The target is the BTB domain of human BTB/POZ domain-containing protein KCTD3.

Target sequence: EIVQLNVGGTRFSTSRQTLMWIPDSFFSSLLSGRISTLRDETGAIFIDRDPAAFAPILNFLRTKELDLRG

Starting antibody Fv, with its heavy (HC) and light (LC) chains each numbered sequentially: VH: EVKLVESGGGLVQPGGSLRLACATSGFTFSDYLMSWVRQPPGKALEWLGFIRNKALGETTEYSASVKGRFTISRDNSQSSLYLQMNTLRAEDSATYYCARGLEFSQRTVAYWGQGTLVTVSA VL: DIVMTQSPSSLAVSAGEKVTMNCKSSQSLAPKGKKISLLAWYQQKPGQSPKLLIYWDSLRESGVPDRFTGSGSGTDFALTISSVQAEDLAVYYCKQEYSSHTFGGGTKLEIK

Co-folded model of the target and the binder:
Amino acid sequence: EIVQLNVGGTRFSTSRQTLMWIPDSFFSSLLSGRISTLRDETGAIFIDRDPAAFAPILNFLRTKELDLRG
Amino acid sequence: EVKLVESGGGLVQPGGSLRLACATSGFTFSDYLMSWVRQPPGKALEWLGFIRNKALGETTEYSASVKGRFTISRDNSQSSLYLQMNTLRAEDSATYYCARGLEFSQRTVAYWGQGTLVTVSA
Amino acid sequence: DIVMTQSPSSLAVSAGEKVTMNCKSSQSLAPKGKKISLLAWYQQKPGQSPKLLIYWDSLRESGVPDRFTGSGSGTDFALTISSVQAEDLAVYYCKQEYSSHTFGGGTKLEIK
């Protein structure tokens, strides 16, 4: 499942698995279904954060995934 | 400024009970996973348990050494964390810390109080 | 429970030297299919509460000097201080956060 994020006006697209694989993370809370999420006009989840602070965290999570493609 | 202040420590007899409190300020308490960690004098740190944030259902997990004897609870309206300790033993003597997780890794114990001393002695 | 073993238990070095201390877990701390291990490093200076240095095996917390580096994978981890300074006198703990939480026994660093 692809998750569309809007972090302070900058858009990111990534898999739900990339966001959720570390237990008890910010993203686990965000995607829990127990809290309301804001959405922009395209339906992307809005995160009121500096995108420059967010991008390194996402990149770290992405670069640490095992590459299973042949 | 993130602040965590433990209270309620003191001298208690073996078999007794004690309730510790942790008053917090400087952050939205209900958004964070909160932990208790202890340290006997001159010894290593020992994790005791945590309670999840509101979004993750406020569920608890405990170390094997205290499960069944200690209970972690939170009051989000008062921004406070609690540790109820029952059936205390001499080996429970330690400085008890409350701690807050990181925003992006809630399990990671990051901000610590100054601790409160518990002494279990006859 | 996952057992965390730290070595050496203590060491003394001169200011400016490079120090490596080790932490070994009794089982893998990496979720299946992932390269990140759920391991953190803490510094506890005399008379103080612990301070987080590194989490997710290698990610440095904000405000931590870049002379502190976490490395390793799976079950074998190291904390390296590239040029030790006098204020680095402390006990250093590793902690797994994969399944419950377990601290290692600590490594005491002294400055000659």

All structures and binding outcomes here were predicted by computation, not measured.

The first mutant carried methionine in place of LC Tyr55 and was predicted to be neutral. This framework tyrosine had only grazed target Ile57, and methionine found no steady partner. A few contacts elsewhere lapsed without evident cost. The starting design remained the reference.

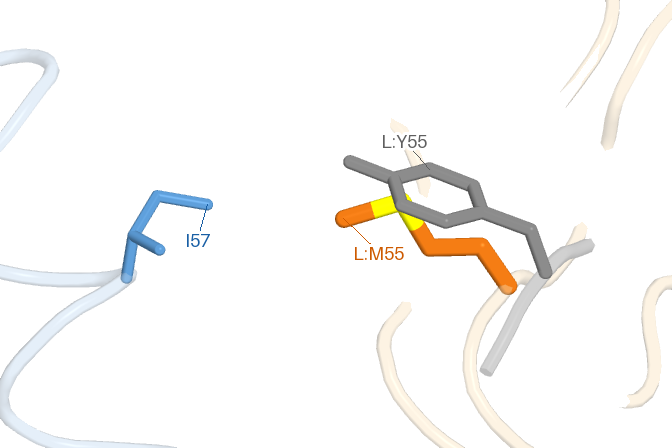
Methionine in place of LC Tyr55 near target Ile57, with the old side chain gray, the new one orange and target residues blue. Dashes in these pictures mark polar contacts in a single prediction; the description keeps to bonds found in a majority of the models.

Leucine in place of HC Gln106, in CDR-H3, scored above the reference. It kept the backbone hydrogen bond and packing with target Asp24 and also lay against Ser25. That added packing probably outweighed the contact lost between HC Glu103 and target Phe26. This mutant became the reference.

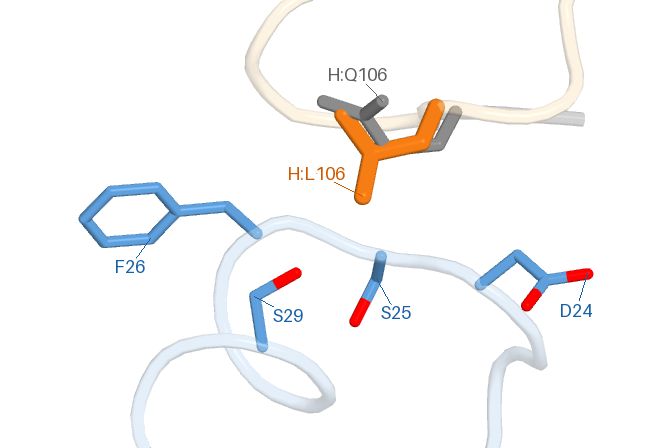
Leucine in place of HC Gln106, with target Asp24, Ser25, Phe26 and Ser29.

With tyrosine in place of HC Ser105 and isoleucine in place of LC Leu38, the modelled interface deteriorated. The serine had brushed target Asp24 and Ser25, whereas tyrosine reached Ile22. However, isoleucine gave up the leucine's packing on target Pro23, as did HC Arg107. Uncovering that proline may have been costly, though the two changes could not be judged separately. Neither was kept.

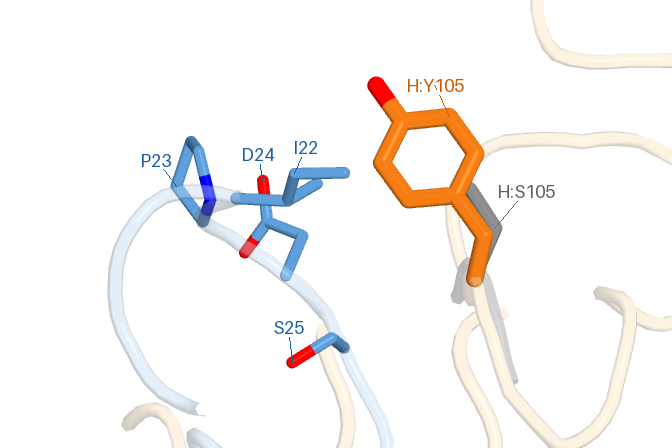
Tyrosine in place of HC Ser105, with target Ile22, Pro23, Asp24 and Ser25.

Glycine in place of LC Lys32, in CDR-L1, was computed to be favorable and entered the reference. Neither residue touched the target steadily, but nearby LC Lys34 gained packing against target Glu65. The effect was presumably indirect, perhaps from greater backbone freedom or one less positive charge in a lysine-rich loop.

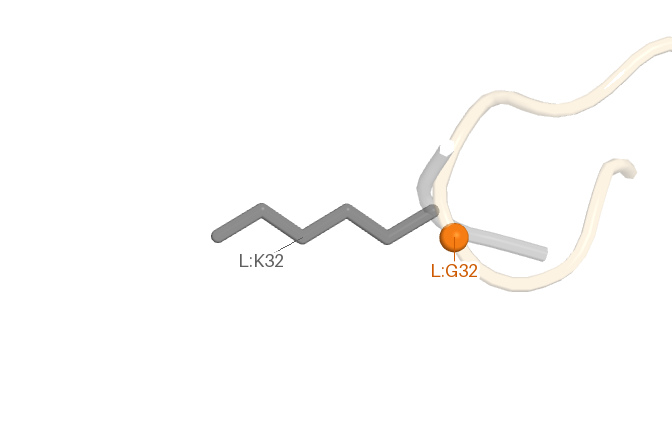
Glycine in place of LC Lys32, with no target residue close enough to be drawn.

A mutant with tyrosine in place of HC Gly57, in CDR-H2, scored below the reference and was set aside. Glycine had scarcely met target Arg34, while the ring packed against it. The added contact did not explain the decline; the loop may have needed a backbone shape that glycine adopts most easily.

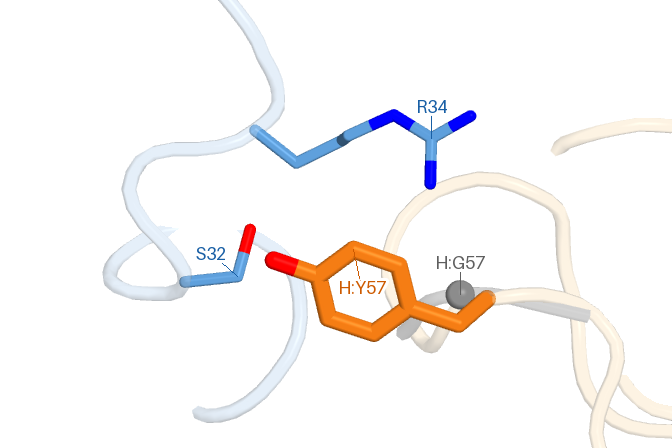
Tyrosine in place of HC Gly57, with target Ser32 and Arg34.

Leucine in place of the same HC Gly57 was predicted to be deleterious. It too packed on target Arg34, but HC Ala55 lost its backbone hydrogen bond to target Ser32 and its contact with Ile35, and HC Leu56 left target Ser29. Both replacements thus suggested that a bulky side chain suited this loop poorly, and glycine stayed.

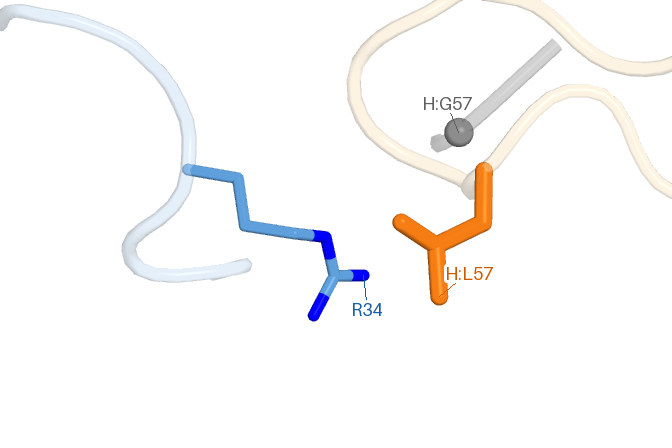
Leucine in place of HC Gly57, beside target Arg34.

Combining lysine in place of HC Leu56 with aspartate in place of LC Lys34 was computed to be strongly unfavorable. The leucine had covered target Asp24, Ser28 and Ser29; lysine instead sat against the like-charged Arg34, and neighboring hydrogen bonds to Ser29 and Ser32 vanished. LC Lys34 had packed on target Trp21, Glu65 and Leu68, but aspartate only skimmed Leu68. Each change put a charge near a similar one, so either could have contributed. Both were dropped.

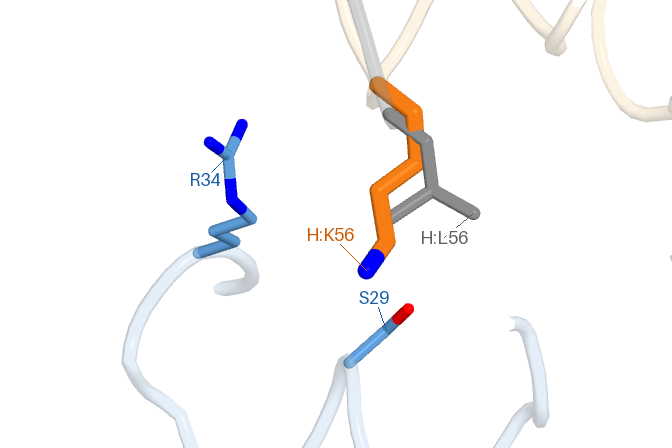
Lysine in place of HC Leu56, with target Ser29 and Arg34 and the old binder laid onto the new pose.

Alanine in place of HC Leu56, together with alanine in place of LC Ser58, scored far below the reference, which stood. In CDR-L2, a glancing contact with target Phe60 became real packing. In CDR-H2, however, alanine lost the leucine's contacts and barely reached target Arg34, while HC Asn53 and HC Ala55 let go of target Ser29. The shortened HC side chain was the likelier cause, although it was not tested alone.

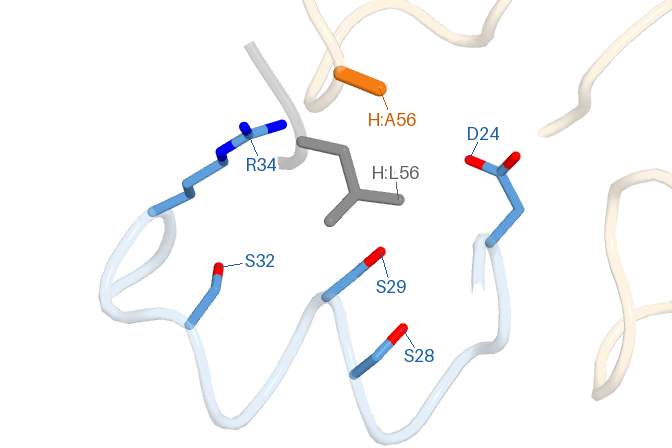
Alanine in place of HC Leu56, with target Asp24, Ser28, Ser29, Ser32 and Arg34.

The modelled interface deteriorated with asparagine in place of HC Leu33 and valine in place of LC Lys34. The CDR-H1 leucine had rested on target Asp24, which asparagine hardly touched. Valine kept target Trp21 and exchanged Glu65 and Leu68 for Ile22 and Leu66. Thinner packing at Asp24 or the missing positive charge beside Glu65 could have been responsible. Neither change was retained.

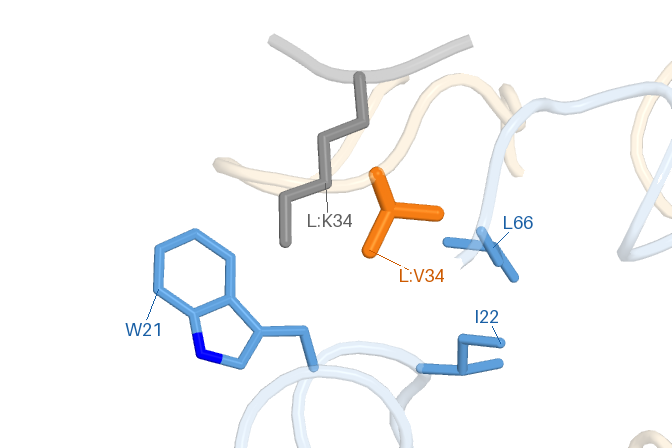
Valine in place of LC Lys34, with target Trp21, Ile22 and Leu66 and the old binder laid onto the new pose.

Arginine in place of the newly introduced LC Gly32 was computed to be unfavorable. Like lysine and glycine before it, it made no steady target contact. LC Pro31 gained target Trp21 while LC Ile36 lost target Ile22, a trade that explained little. Glycine was kept, having now outscored both long, positive residues.

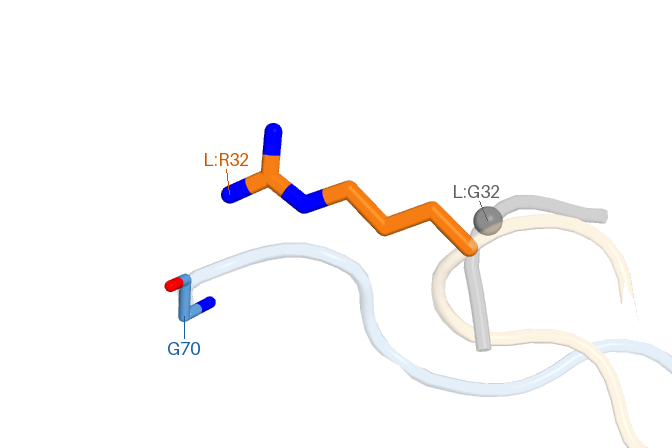
Arginine in place of LC Gly32, near target Gly70.

Next door, valine in place of LC Pro31 was predicted to be beneficial. In the reference, proline packed only on target Pro23, whereas valine spanned Trp21, Ile22 and Pro23. Its branched, nonpolar side chain apparently fitted this hydrophobic stretch more fully, and the mutant became the reference.

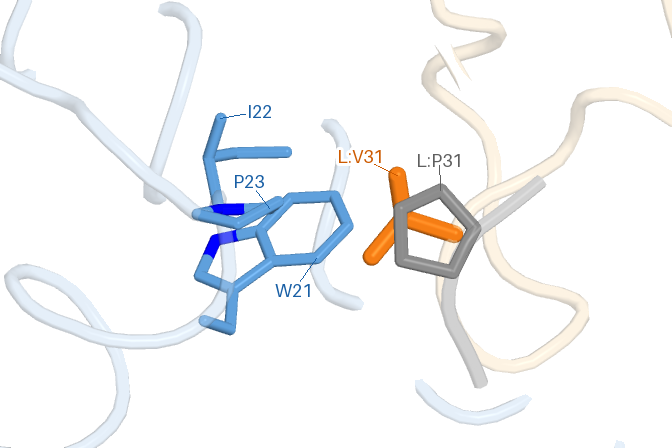
Valine in place of LC Pro31, with target Trp21, Ile22 and Pro23.

Lysine in place of HC Ala55, paired with arginine in place of HC Gly57, scored far below the reference. Alanine had packed on target Ser29 and Ile35 and made backbone hydrogen bonds to Ser32 and Arg34; lysine retained only Ile35. Arginine found no steady partner. Two large, positive side chains near target Arg34 probably displaced the loop, and the pair was discarded.

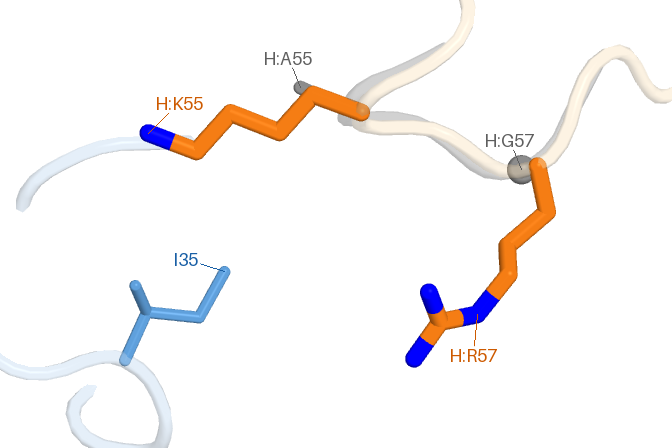
Lysine in place of HC Ala55 and arginine in place of HC Gly57, with target Ile35 and the old binder laid onto the new pose.

On its own, isoleucine in place of HC Asn53 was predicted to be strongly deleterious. The nonpolar side chain could not reproduce the asparagine's hydrogen bond to target Ser29 and made no lasting contact. HC Arg52 also lost packing on target Asp24, and HC Ala55 slipped from target Ser29 and Ser32. The asparagine therefore seemed to position much of CDR-H2, and it stayed.

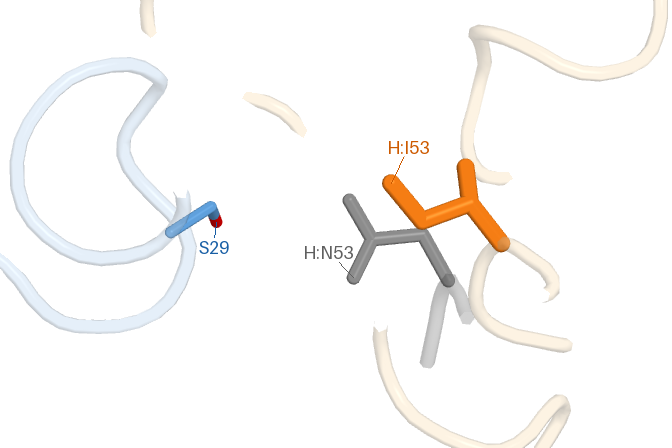
Isoleucine in place of HC Asn53, near target Ser29.

With methionine in place of HC Leu56 and glycine in place of HC Leu102, the modelled interface improved. Methionine gave up target Asp24 but held Ser29, which the lysine and alanine mutants had lost. HC position 102 made no steady contact before or after. Elsewhere, LC Trp56 gained target Ser25 and HC Phe104 lost its packing on target Phe26. These shifts did not clearly account for the gain or assign it to either change. Both entered the reference.

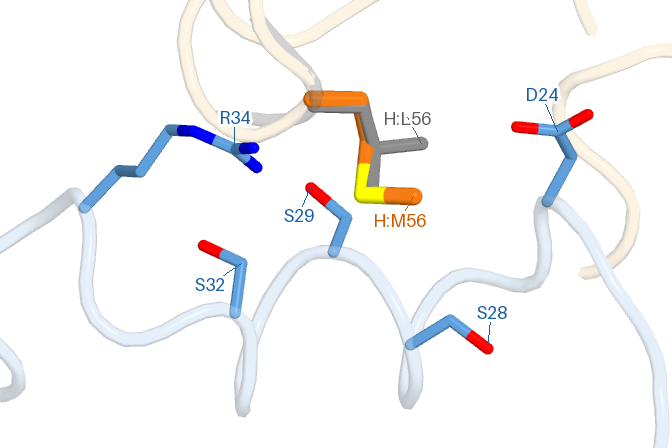
Methionine in place of HC Leu56, with target Asp24, Ser28, Ser29, Ser32 and Arg34.

Histidine in place of HC Phe104, in CDR-H3, scored below the reference and was not kept. It preserved the backbone hydrogen bond with target Phe26 and the packing on Ile57 but lost Phe54. The smaller, more polar ring probably filled this hydrophobic site less well.

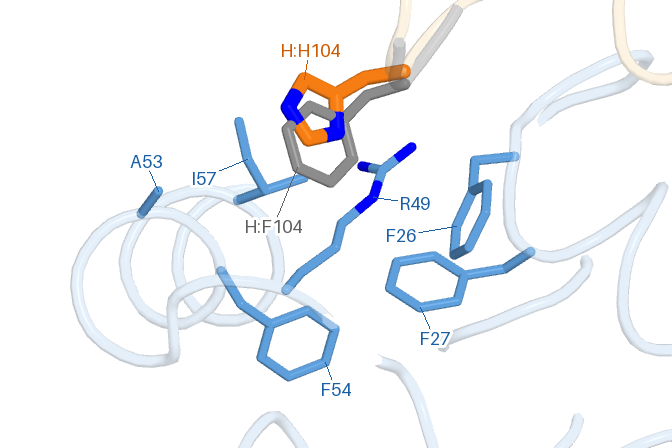
Histidine in place of HC Phe104, with target Phe26, Phe27, Arg49, Ala53, Phe54 and Ile57.

The best design carried HC Met56, HC Gly102, HC Leu106, LC Val31 and LC Gly32. It scored far above the starting design, and its interface was predicted with confidence.

Final sequences: VH: EVKLVESGGGLVQPGGSLRLACATSGFTFSDYLMSWVRQPPGKALEWLGFIRNKAMGETTEYSASVKGRFTISRDNSQSSLYLQMNTLRAEDSATYYCARGGEFSLRTVAYWGQGTLVTVSA VL: DIVMTQSPSSLAVSAGEKVTMNCKSSQSLAVGGKKISLLAWYQQKPGQSPKLLIYWDSLRESGVPDRFTGSGSGTDFALTISSVQAEDLAVYYCKQEYSSHTFGGGTKLEIK

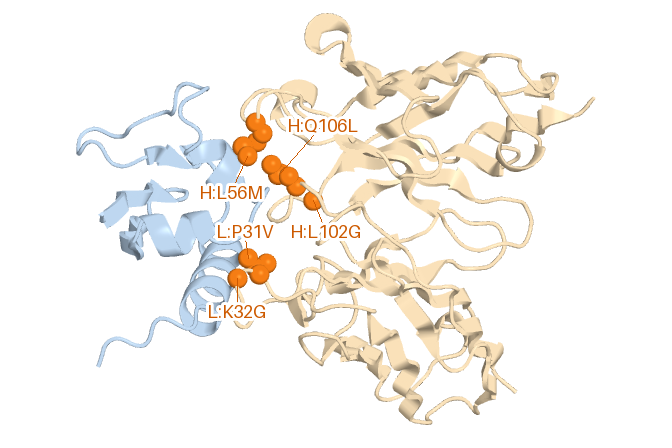
The final complex, with the target pale blue, the binder pale orange and the side chains that differ from the start as orange spheres.

Overall, the predictions favored nonpolar side chains against the target's hydrophobic surfaces: LC Val31 along target Trp21 to Pro23, HC Phe104 on target Phe54 and Ile57, and HC Leu106 over target Asp24 and Ser25. LC Ile36, LC Trp56 and LC Leu59, never varied, covered the area around target Phe60. Complementary charges accompanied this packing, with HC Arg52 and HC Arg107 at target Asp24, HC Glu103 at target Arg49, and LC Lys34 at target Glu65.

Along the target stretch from Ser29 to Ile35, the models preferred a hydrogen-bonding asparagine at HC 53, a small residue at HC 55, a long nonpolar one at HC 56 and glycine at HC 57, although the evidence at HC 55 and HC 56 came only from paired changes. They argued against bulk or positive charge near target Arg34, long positive side chains at LC 32, and a more polar ring at HC 104.